Changes to an antibody Fv against a protein adenylyltransferase

The starting design is an antibody Fv modelled against a protein adenylyltransferase, whose sequence here may be a single domain. Nothing has been tested at the bench: the structures and all effects on binding are computed predictions.

Target: MNINEIKRKILPILLKYNVKKASIFGSYARGEQKETSDIDILVEFGEGKSLLDLVRLKYELEEVLGKKVDILTYNSIHPLLKERILNEAVNIL

Starting design: VH: QITLKESGPTLVKPTQTLTLTCTFSGFSNHPHQSIPSWIRQPPGKALEWLASIISPTFRLYNPSLKSRLTVTKDTSKNQVVLTMTNMDPVDTATYYCARMTKDDFEYWGQGTLVTVSS VL: DIQMTQSPSSLSTSVGDRVTITCRASQDIYKYLAWYQQKPGKAPKLLIYDAKKLSSGVASRFSGSGSGTDFTFTISSLQPEDVATYFCQQFSINTITFGQGTKLEIK

Binder residues carry H: for the heavy chain or L: for the light chain, and target residues have no prefix. Numbering runs sequentially along each chain and follows no antibody scheme.

The Fv sits over a target helix that presents L51, L52 and V55. H:L60, H:M100, L:F91 and L:I96 gather around L51, with H:M100 and L:F91 also reaching L52, while H:I35 rests on V55. Farther along the helix, L:D50 forms a salt bridge with R56, and H:Q33 and H:K102 lie against Y59. On one flank, H:F58 covers a patch around the strand residues L72 and T73. On another, the light chain meets the loop from G48 to S50, and L:S92 makes a backbone-to-backbone hydrogen bond with L51.

The first mutant carries L:Y32→H in CDR-L1, where the tyrosine lies against S50 and D53 and hydrogen bonds to D53. Grafting this change onto the starting design improves its predicted grip on the target. The histidine keeps S50, gives up D53 and hydrogen bonds to the backbone of G48, while H:I35 picks up L51. The smaller ring probably puts a polar nitrogen where it suits the loop's backbone. This becomes the working design.

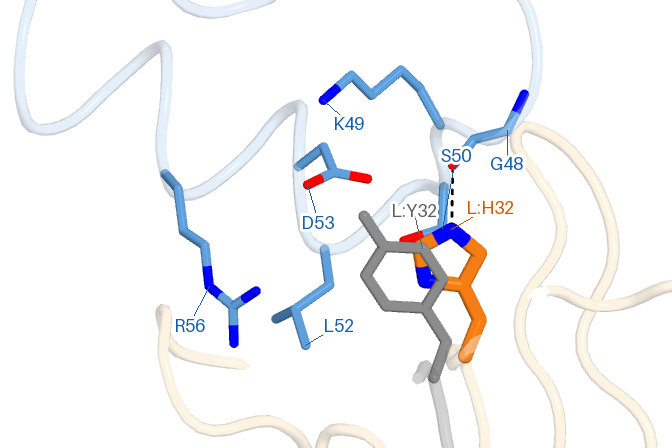
L:Y32→H beside G48, S50 and D53, with the old side chain in gray, the new one in orange and target residues in blue. Dashes in these pictures mark polar contacts in a single prediction; a bond that most other predictions lack is treated as absent in the text.

Next, H:H32→N in CDR-H1 is paired with H:F58→H in CDR-H2. In the working design H:H32 hydrogen bonds to E62, and H:F58 covers L54, L72, T73 and S76. Set against the working design, this mutant is indistinguishable in predicted binding. H:N32 rests on K68, and H:H58 stays on L72 and S76 while hydrogen bonding to S76 and the I71 backbone. H:S55 gains bonds to D70 and I71, and H:Q33 loses its bond to E62. New polar contacts may offset the lost packing, though the changes cannot be judged separately. Neither is kept.

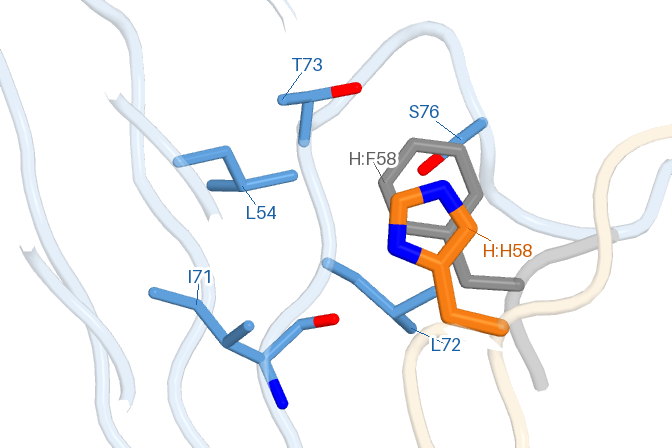
H:F58→H among L54, I71, L72, T73 and S76.

L:Y30→N replaces a CDR-L1 tyrosine that lies against G48. The change seems to diminish predicted affinity. The asparagine only grazes G48. Glycine leaves its backbone open to a flat ring, and a short amide probably cannot provide the same cover. The tyrosine stays.

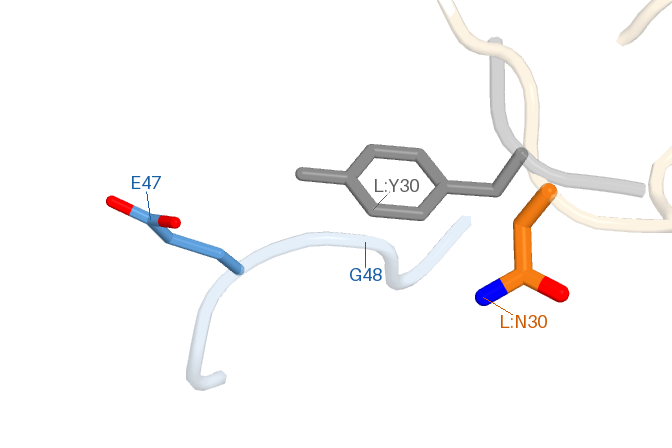
L:Y30→N near E47 and G48.

H:F58→S puts a small hydroxyl side chain in place of the ring over L54, L72, T73 and S76. If we introduce it, the model gives looser binding. The serine touches S76 and hydrogen bonds to its side chain and backbone, but leaves the rest of the patch, and H:I35 comes off L51. These bonds apparently do not repay the lost nonpolar contact, and the change is dropped.

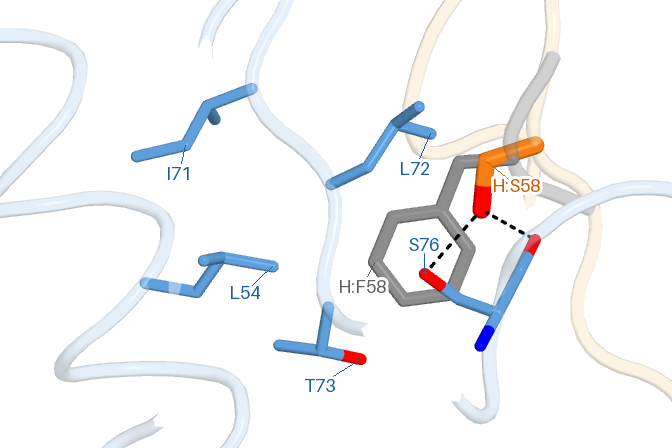
H:F58→S with L54, L72, T73 and S76.

L:I93→L and L:N94→Y alter neighbours in CDR-L3. The isoleucine touches F45 and S50, while the asparagine has no lasting contact with the target. The binder with both changes is predicted to outbind the working design. L:L93 keeps F45 and S50, and L:Y94 reaches T73, lying against it and forming a hydrogen bond. That added reach is a plausible source of the gain, but a better fit of the leucine could also contribute. Both changes join L:Y32→H in the working design.

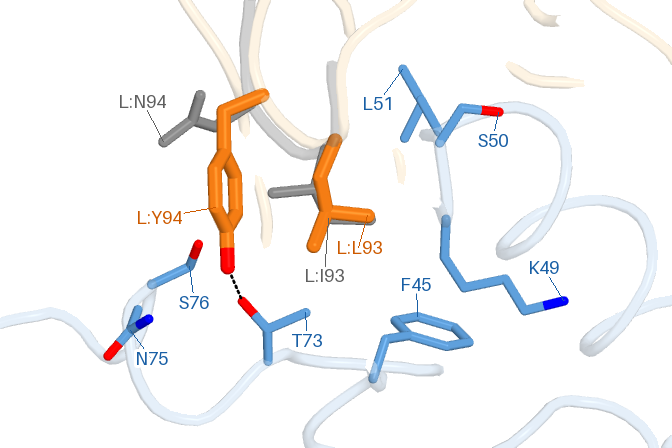
L:I93→L and L:N94→Y near F45, S50 and T73.

H:F58→L keeps the position hydrophobic but removes the ring that spans L54, L72, T73 and S76. Grafting it onto the working design loosens its modelled grip. The leucine holds only L72. Elsewhere, H:Q33 loses E62 and H:K102 leaves Y59, although the H:S34 backbone gains a bond to Y59. Hydrophobicity alone seems insufficient on a patch that suits a broad, flat side chain. The phenylalanine stays.

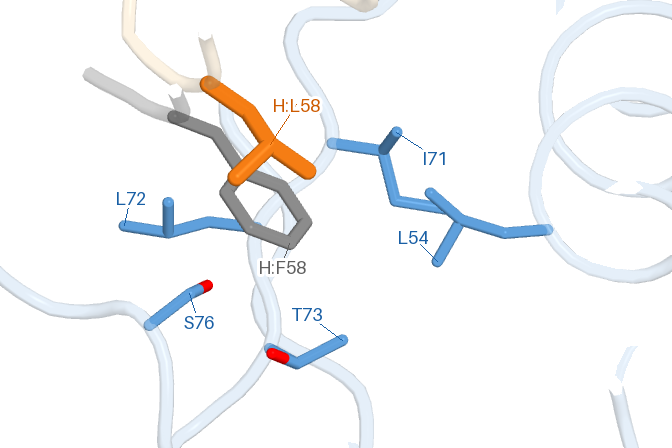
H:F58→L with L54, L72, T73 and S76.

H:Q33→H changes a CDR-H1 glutamine that rests on Y59, bonds to it through the backbone and also hydrogen bonds to E62. Compared with the working design, the mutant shows about the same computed binding. Histidine retains the Y59 packing and the E62 bond, though not the backbone bond, so it appears to do much the same job. The working design keeps glutamine.

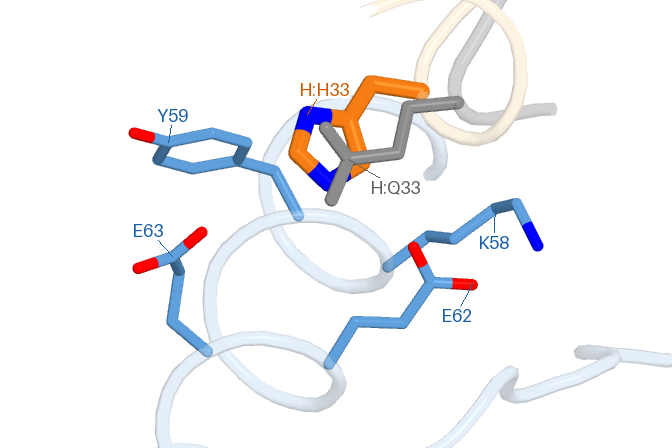
H:Q33→H beside K58, Y59, E62 and E63.

H:P56→R places a long cationic side chain in CDR-H2, where proline only brushes D70. This seems to leave predicted affinity intact. The arginine forms salt bridges with D38, D40 and D70, and its backbone bonds to D70, while H:F58 loses T73. The contacts look richer than the outcome suggests. Perhaps the cost of stripping water from the charges and ordering the arginine cancels their attraction. The change is not carried forward.

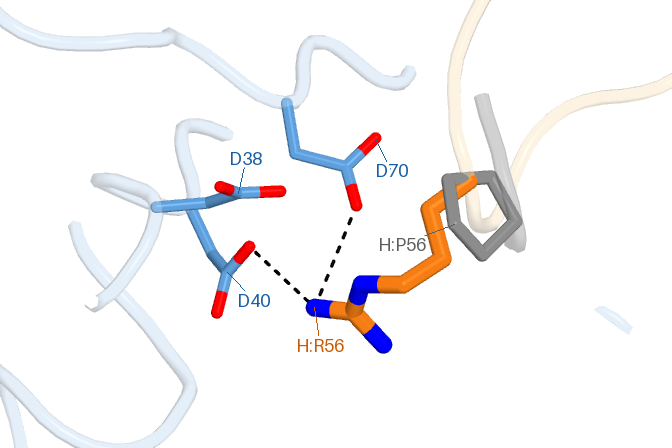
H:P56→R with D38, D40 and D70.

L:D50→E in CDR-L2 comes with L:L93→Y. The aspartate pairs with R56, and the leucine sits against F45 and S50. If we introduce both, we see much looser binding in the model. The glutamate still pairs with R56, but the tyrosine finds no stable contact, and the neighbouring L:S92 loses its backbone bond to L51. A bulky ring may displace CDR-L3, although the longer acid could share the blame. Both are dropped.

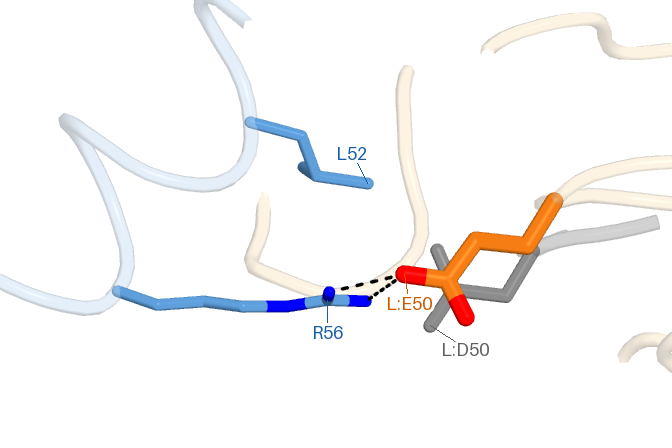
L:D50→E near L52 and R56.

H:F58→S is now combined with L:S92→T. The phenylalanine covers the L72 patch, and the serine bonds backbone to backbone with L51. The binder with this pair is predicted to underperform the working design. The threonine preserves the backbone bond. H:S58 touches L72 and bonds to S76 but misses L54 and T73, and L:Y94 loses its bond to T73. The result fits the earlier cost of removing the ring, and it leaves the threonine's own effect unclear. Neither change is kept.

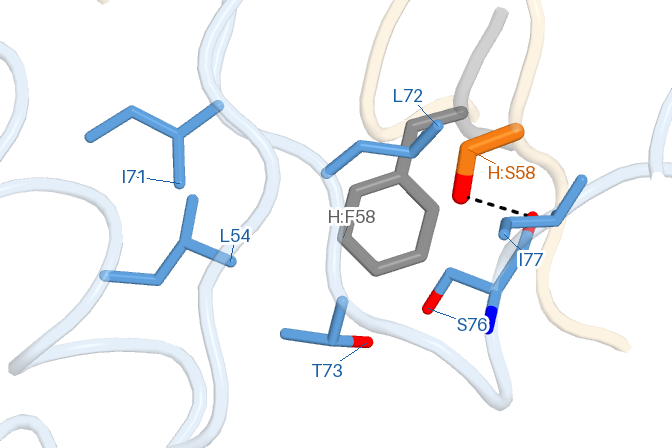
H:F58→S among L54, L72, T73, S76 and I77.

L:I96→Y enlarges a CDR-L3 residue that, in the working design, makes only glancing contact with L51. Adding this change weakens the predicted grip on the target. The tyrosine does settle against L51, and L:K31 no longer sits close to the like charge of R56, so the contacts do not explain the loss. The isoleucine stays.

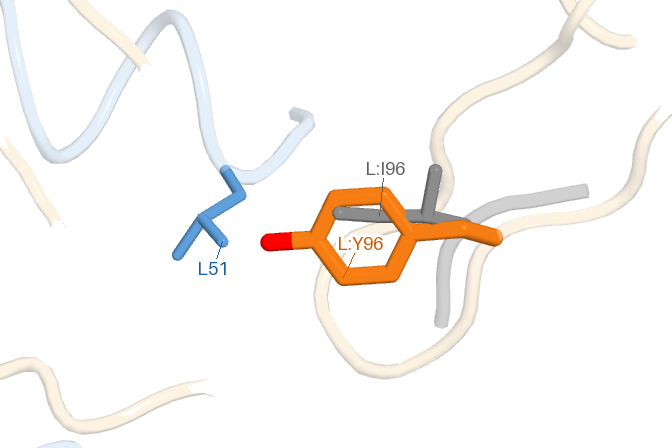
L:I96→Y beside L51.

H:D104→T and L:D50→N each remove a negative charge. H:D104, in CDR-H3, only skims L52, while L:D50 is the partner of R56. Set against the working design, the mutant is far inferior in predicted binding. The threonine remains at the edge of L52, the asparagine has no persistent contact, and the contacts of H:Q33 with E62 and H:K102 with Y59 disappear. Losing the salt bridge is a likely cost, but H:D104 may also matter to the shape of its loop. Both aspartates stay.

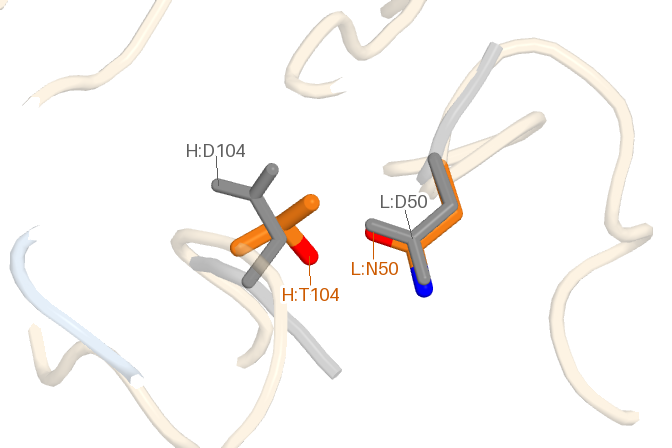
L:D50→N and H:D104→T, with the old binder laid onto the new pose and no target residue near enough to draw.

L:H32→F and L:S92→H change residues that bond to the target's backbone: L:H32 at G48, while also touching S50, and L:S92 at L51. Together they seem to diminish predicted affinity sharply. The phenylalanine lies on S50 and D53 but has no side-chain group to bond with G48. L:H92 loses the L51 bond and only brushes K49 and S50, while H:M100 leaves L51 and L:L93 leaves F45. The backbone bonds probably help seat the light chain, though this pair cannot show which matters more. The working design is unchanged.

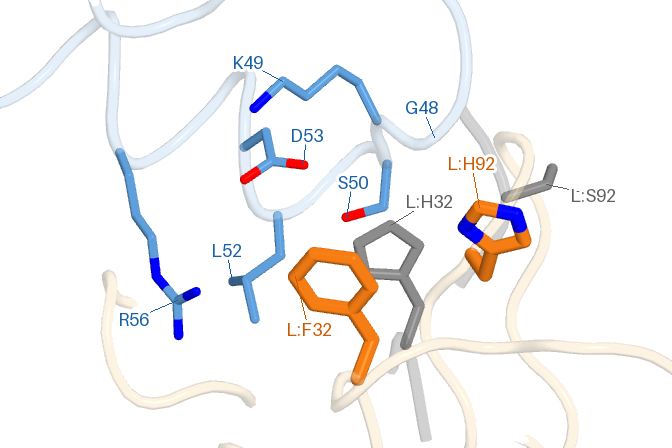
L:H32→F and L:S92→H around G48, K49, S50 and D53.

H:T101→V in CDR-H3 is paired with L:L93→Y. The threonine lies at the fringe of L52, V55 and Y59, and the leucine contacts F45 and S50. If we introduce these changes, the expected binding is much looser. The model cannot place this mutant on the target reliably, so there are no new contacts to interpret. Both mutants with L:Y93 fare very poorly, which casts suspicion on it without isolating it. Neither change is kept.

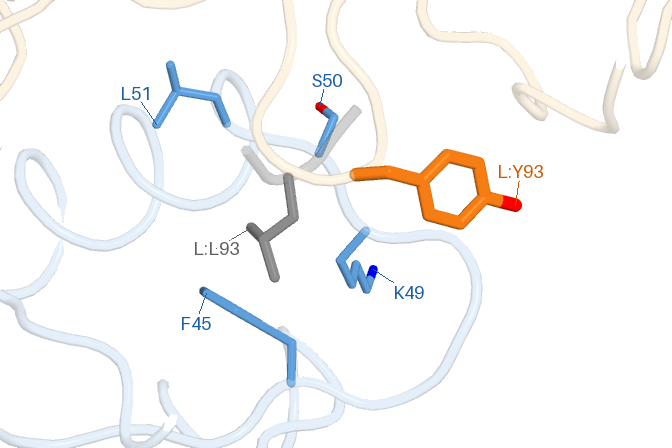
L:L93→Y laid onto the earlier design's pose, near F45, K49, S50 and L51.

H:D104→F puts an aromatic ring in place of the aspartate at the edge of L52. The binder with this change is predicted to fall far short of the working design. No dependable bound arrangement emerges. Since the aspartate has so little contact with the target, its role may be to support the conformation of CDR-H3. It stays.

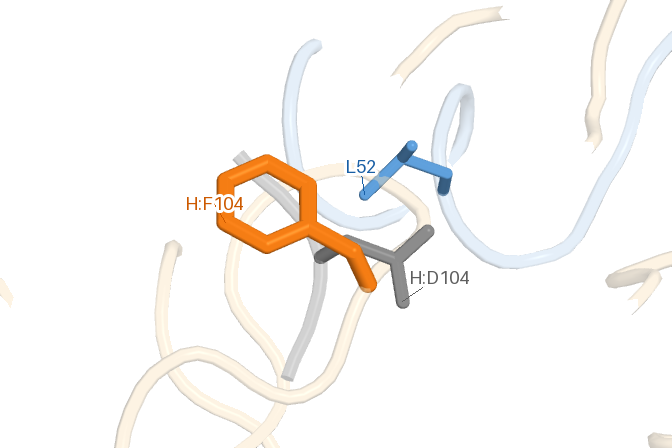
H:D104→F laid onto the earlier design's pose, beside L52.

H:K102→I replaces a CDR-H3 lysine that lies along Y59 and bonds to R56 through its backbone. Grafting it onto the working design greatly loosens the computed grip. The isoleucine touches V55 and R56 but loses both the backbone bond and Y59, and H:M100 comes off L52. A side chain that branches close to the backbone may shift the loop, and it lacks the reach of lysine. The change is dropped.

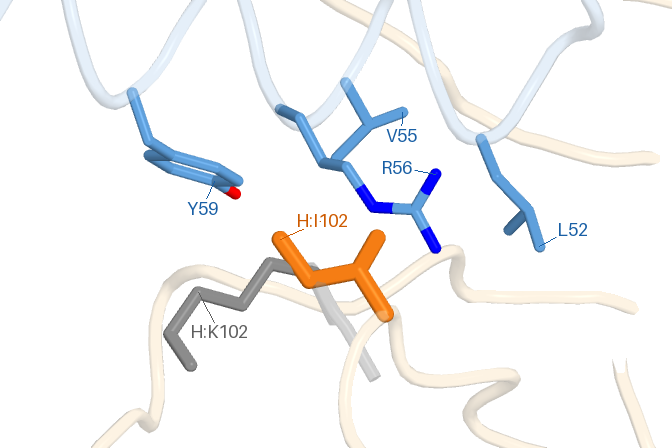
H:K102→I with L52, V55, R56 and Y59.

H:F58→S returns alone, removing the ring from L54, L72, T73 and S76 in a design that now carries L:L93 and L:Y94. Against the working design, its predicted binding is far inferior. The serine touches only L72, while L:Y94 gains N75 and L:L93 gains K49. The S76 hydrogen bonds seen in the other H:S58 mutants are absent, which may account for the larger penalty. The phenylalanine is retained.

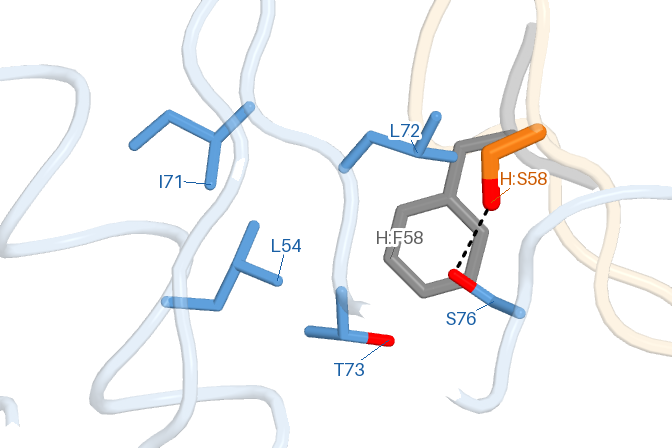
H:F58→S beside L54, I71, L72, T73 and S76.

H:T101→W and H:K102→D change adjacent CDR-H3 residues. The threonine skirts L52, V55 and Y59, and the lysine supplies Y59 packing and a backbone bond to R56. The pair seems to lower modelled affinity greatly. The aspartate forms a salt bridge with R56, but the lysine's interactions are gone, the tryptophan hardly reaches L52, and H:M100 loses both L51 and L52. The new charge pair apparently cannot make up for disturbing the hydrophobic centre, whichever change is responsible. Neither is kept.

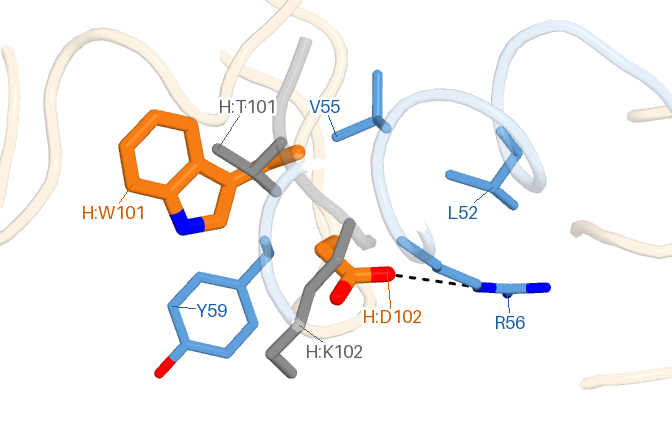
H:T101→W and H:K102→D near L52, V55, R56 and Y59.

The best design overall carries L:Y32→H, L:I93→L and L:N94→Y, with the heavy chain unchanged. Its predicted binding is far better than that of the starting design, and its interface is modelled with confidence.

Final design: VH: QITLKESGPTLVKPTQTLTLTCTFSGFSNHPHQSIPSWIRQPPGKALEWLASIISPTFRLYNPSLKSRLTVTKDTSKNQVVLTMTNMDPVDTATYYCARMTKDDFEYWGQGTLVTVSS VL: DIQMTQSPSSLSTSVGDRVTITCRASQDIYKHLAWYQQKPGKAPKLLIYDAKKLSSGVASRFSGSGSGTDFTFTISSLQPEDVATYFCQQFSLYTITFGQGTKLEIK

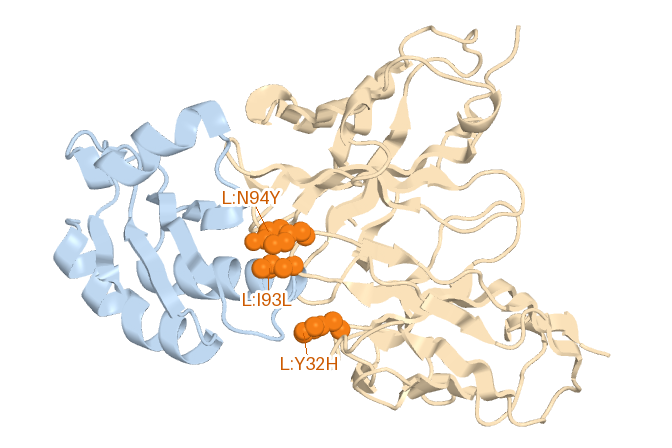
The whole final complex, with the target in pale blue, the binder in pale orange and the side chains that differ from the start as orange spheres.

Against this target, the predictions favor a hydrophobic centre over L51, L52 and V55, supplied by H:I35, H:I54, H:L60, H:M100 and L:F91. Beside it they favor a flat ring at H:58 across the L72 patch. Phenylalanine serves well, histidine is tolerated in the one pairing tried, and leucine and serine fall short. Along the target's loop they favor an aromatic L:Y30 over G48, a small polar ring at L:32 that bonds to the G48 backbone, and a small residue at L:92 that keeps the backbone bond to L51. Leucine at L:93 together with tyrosine at L:94 extends the interface from F45 to T73. Around R56 and Y59, the favored arrangement keeps an acid at L:50, lysine at H:102 and either glutamine or histidine at H:33.

The predictions argue against tyrosine at L:96, probably against bulky rings at L:92 and L:93, and against the replacements tried at H:T101, H:K102 and H:D104, although several of these were seen only in pairs. Added salt bridges bring no predicted gain in the mutants that form them. What the predictions favor is a well-placed hydrogen bond or extra packing at the rim, with the hydrophobic centre and the backbone bonds left in place.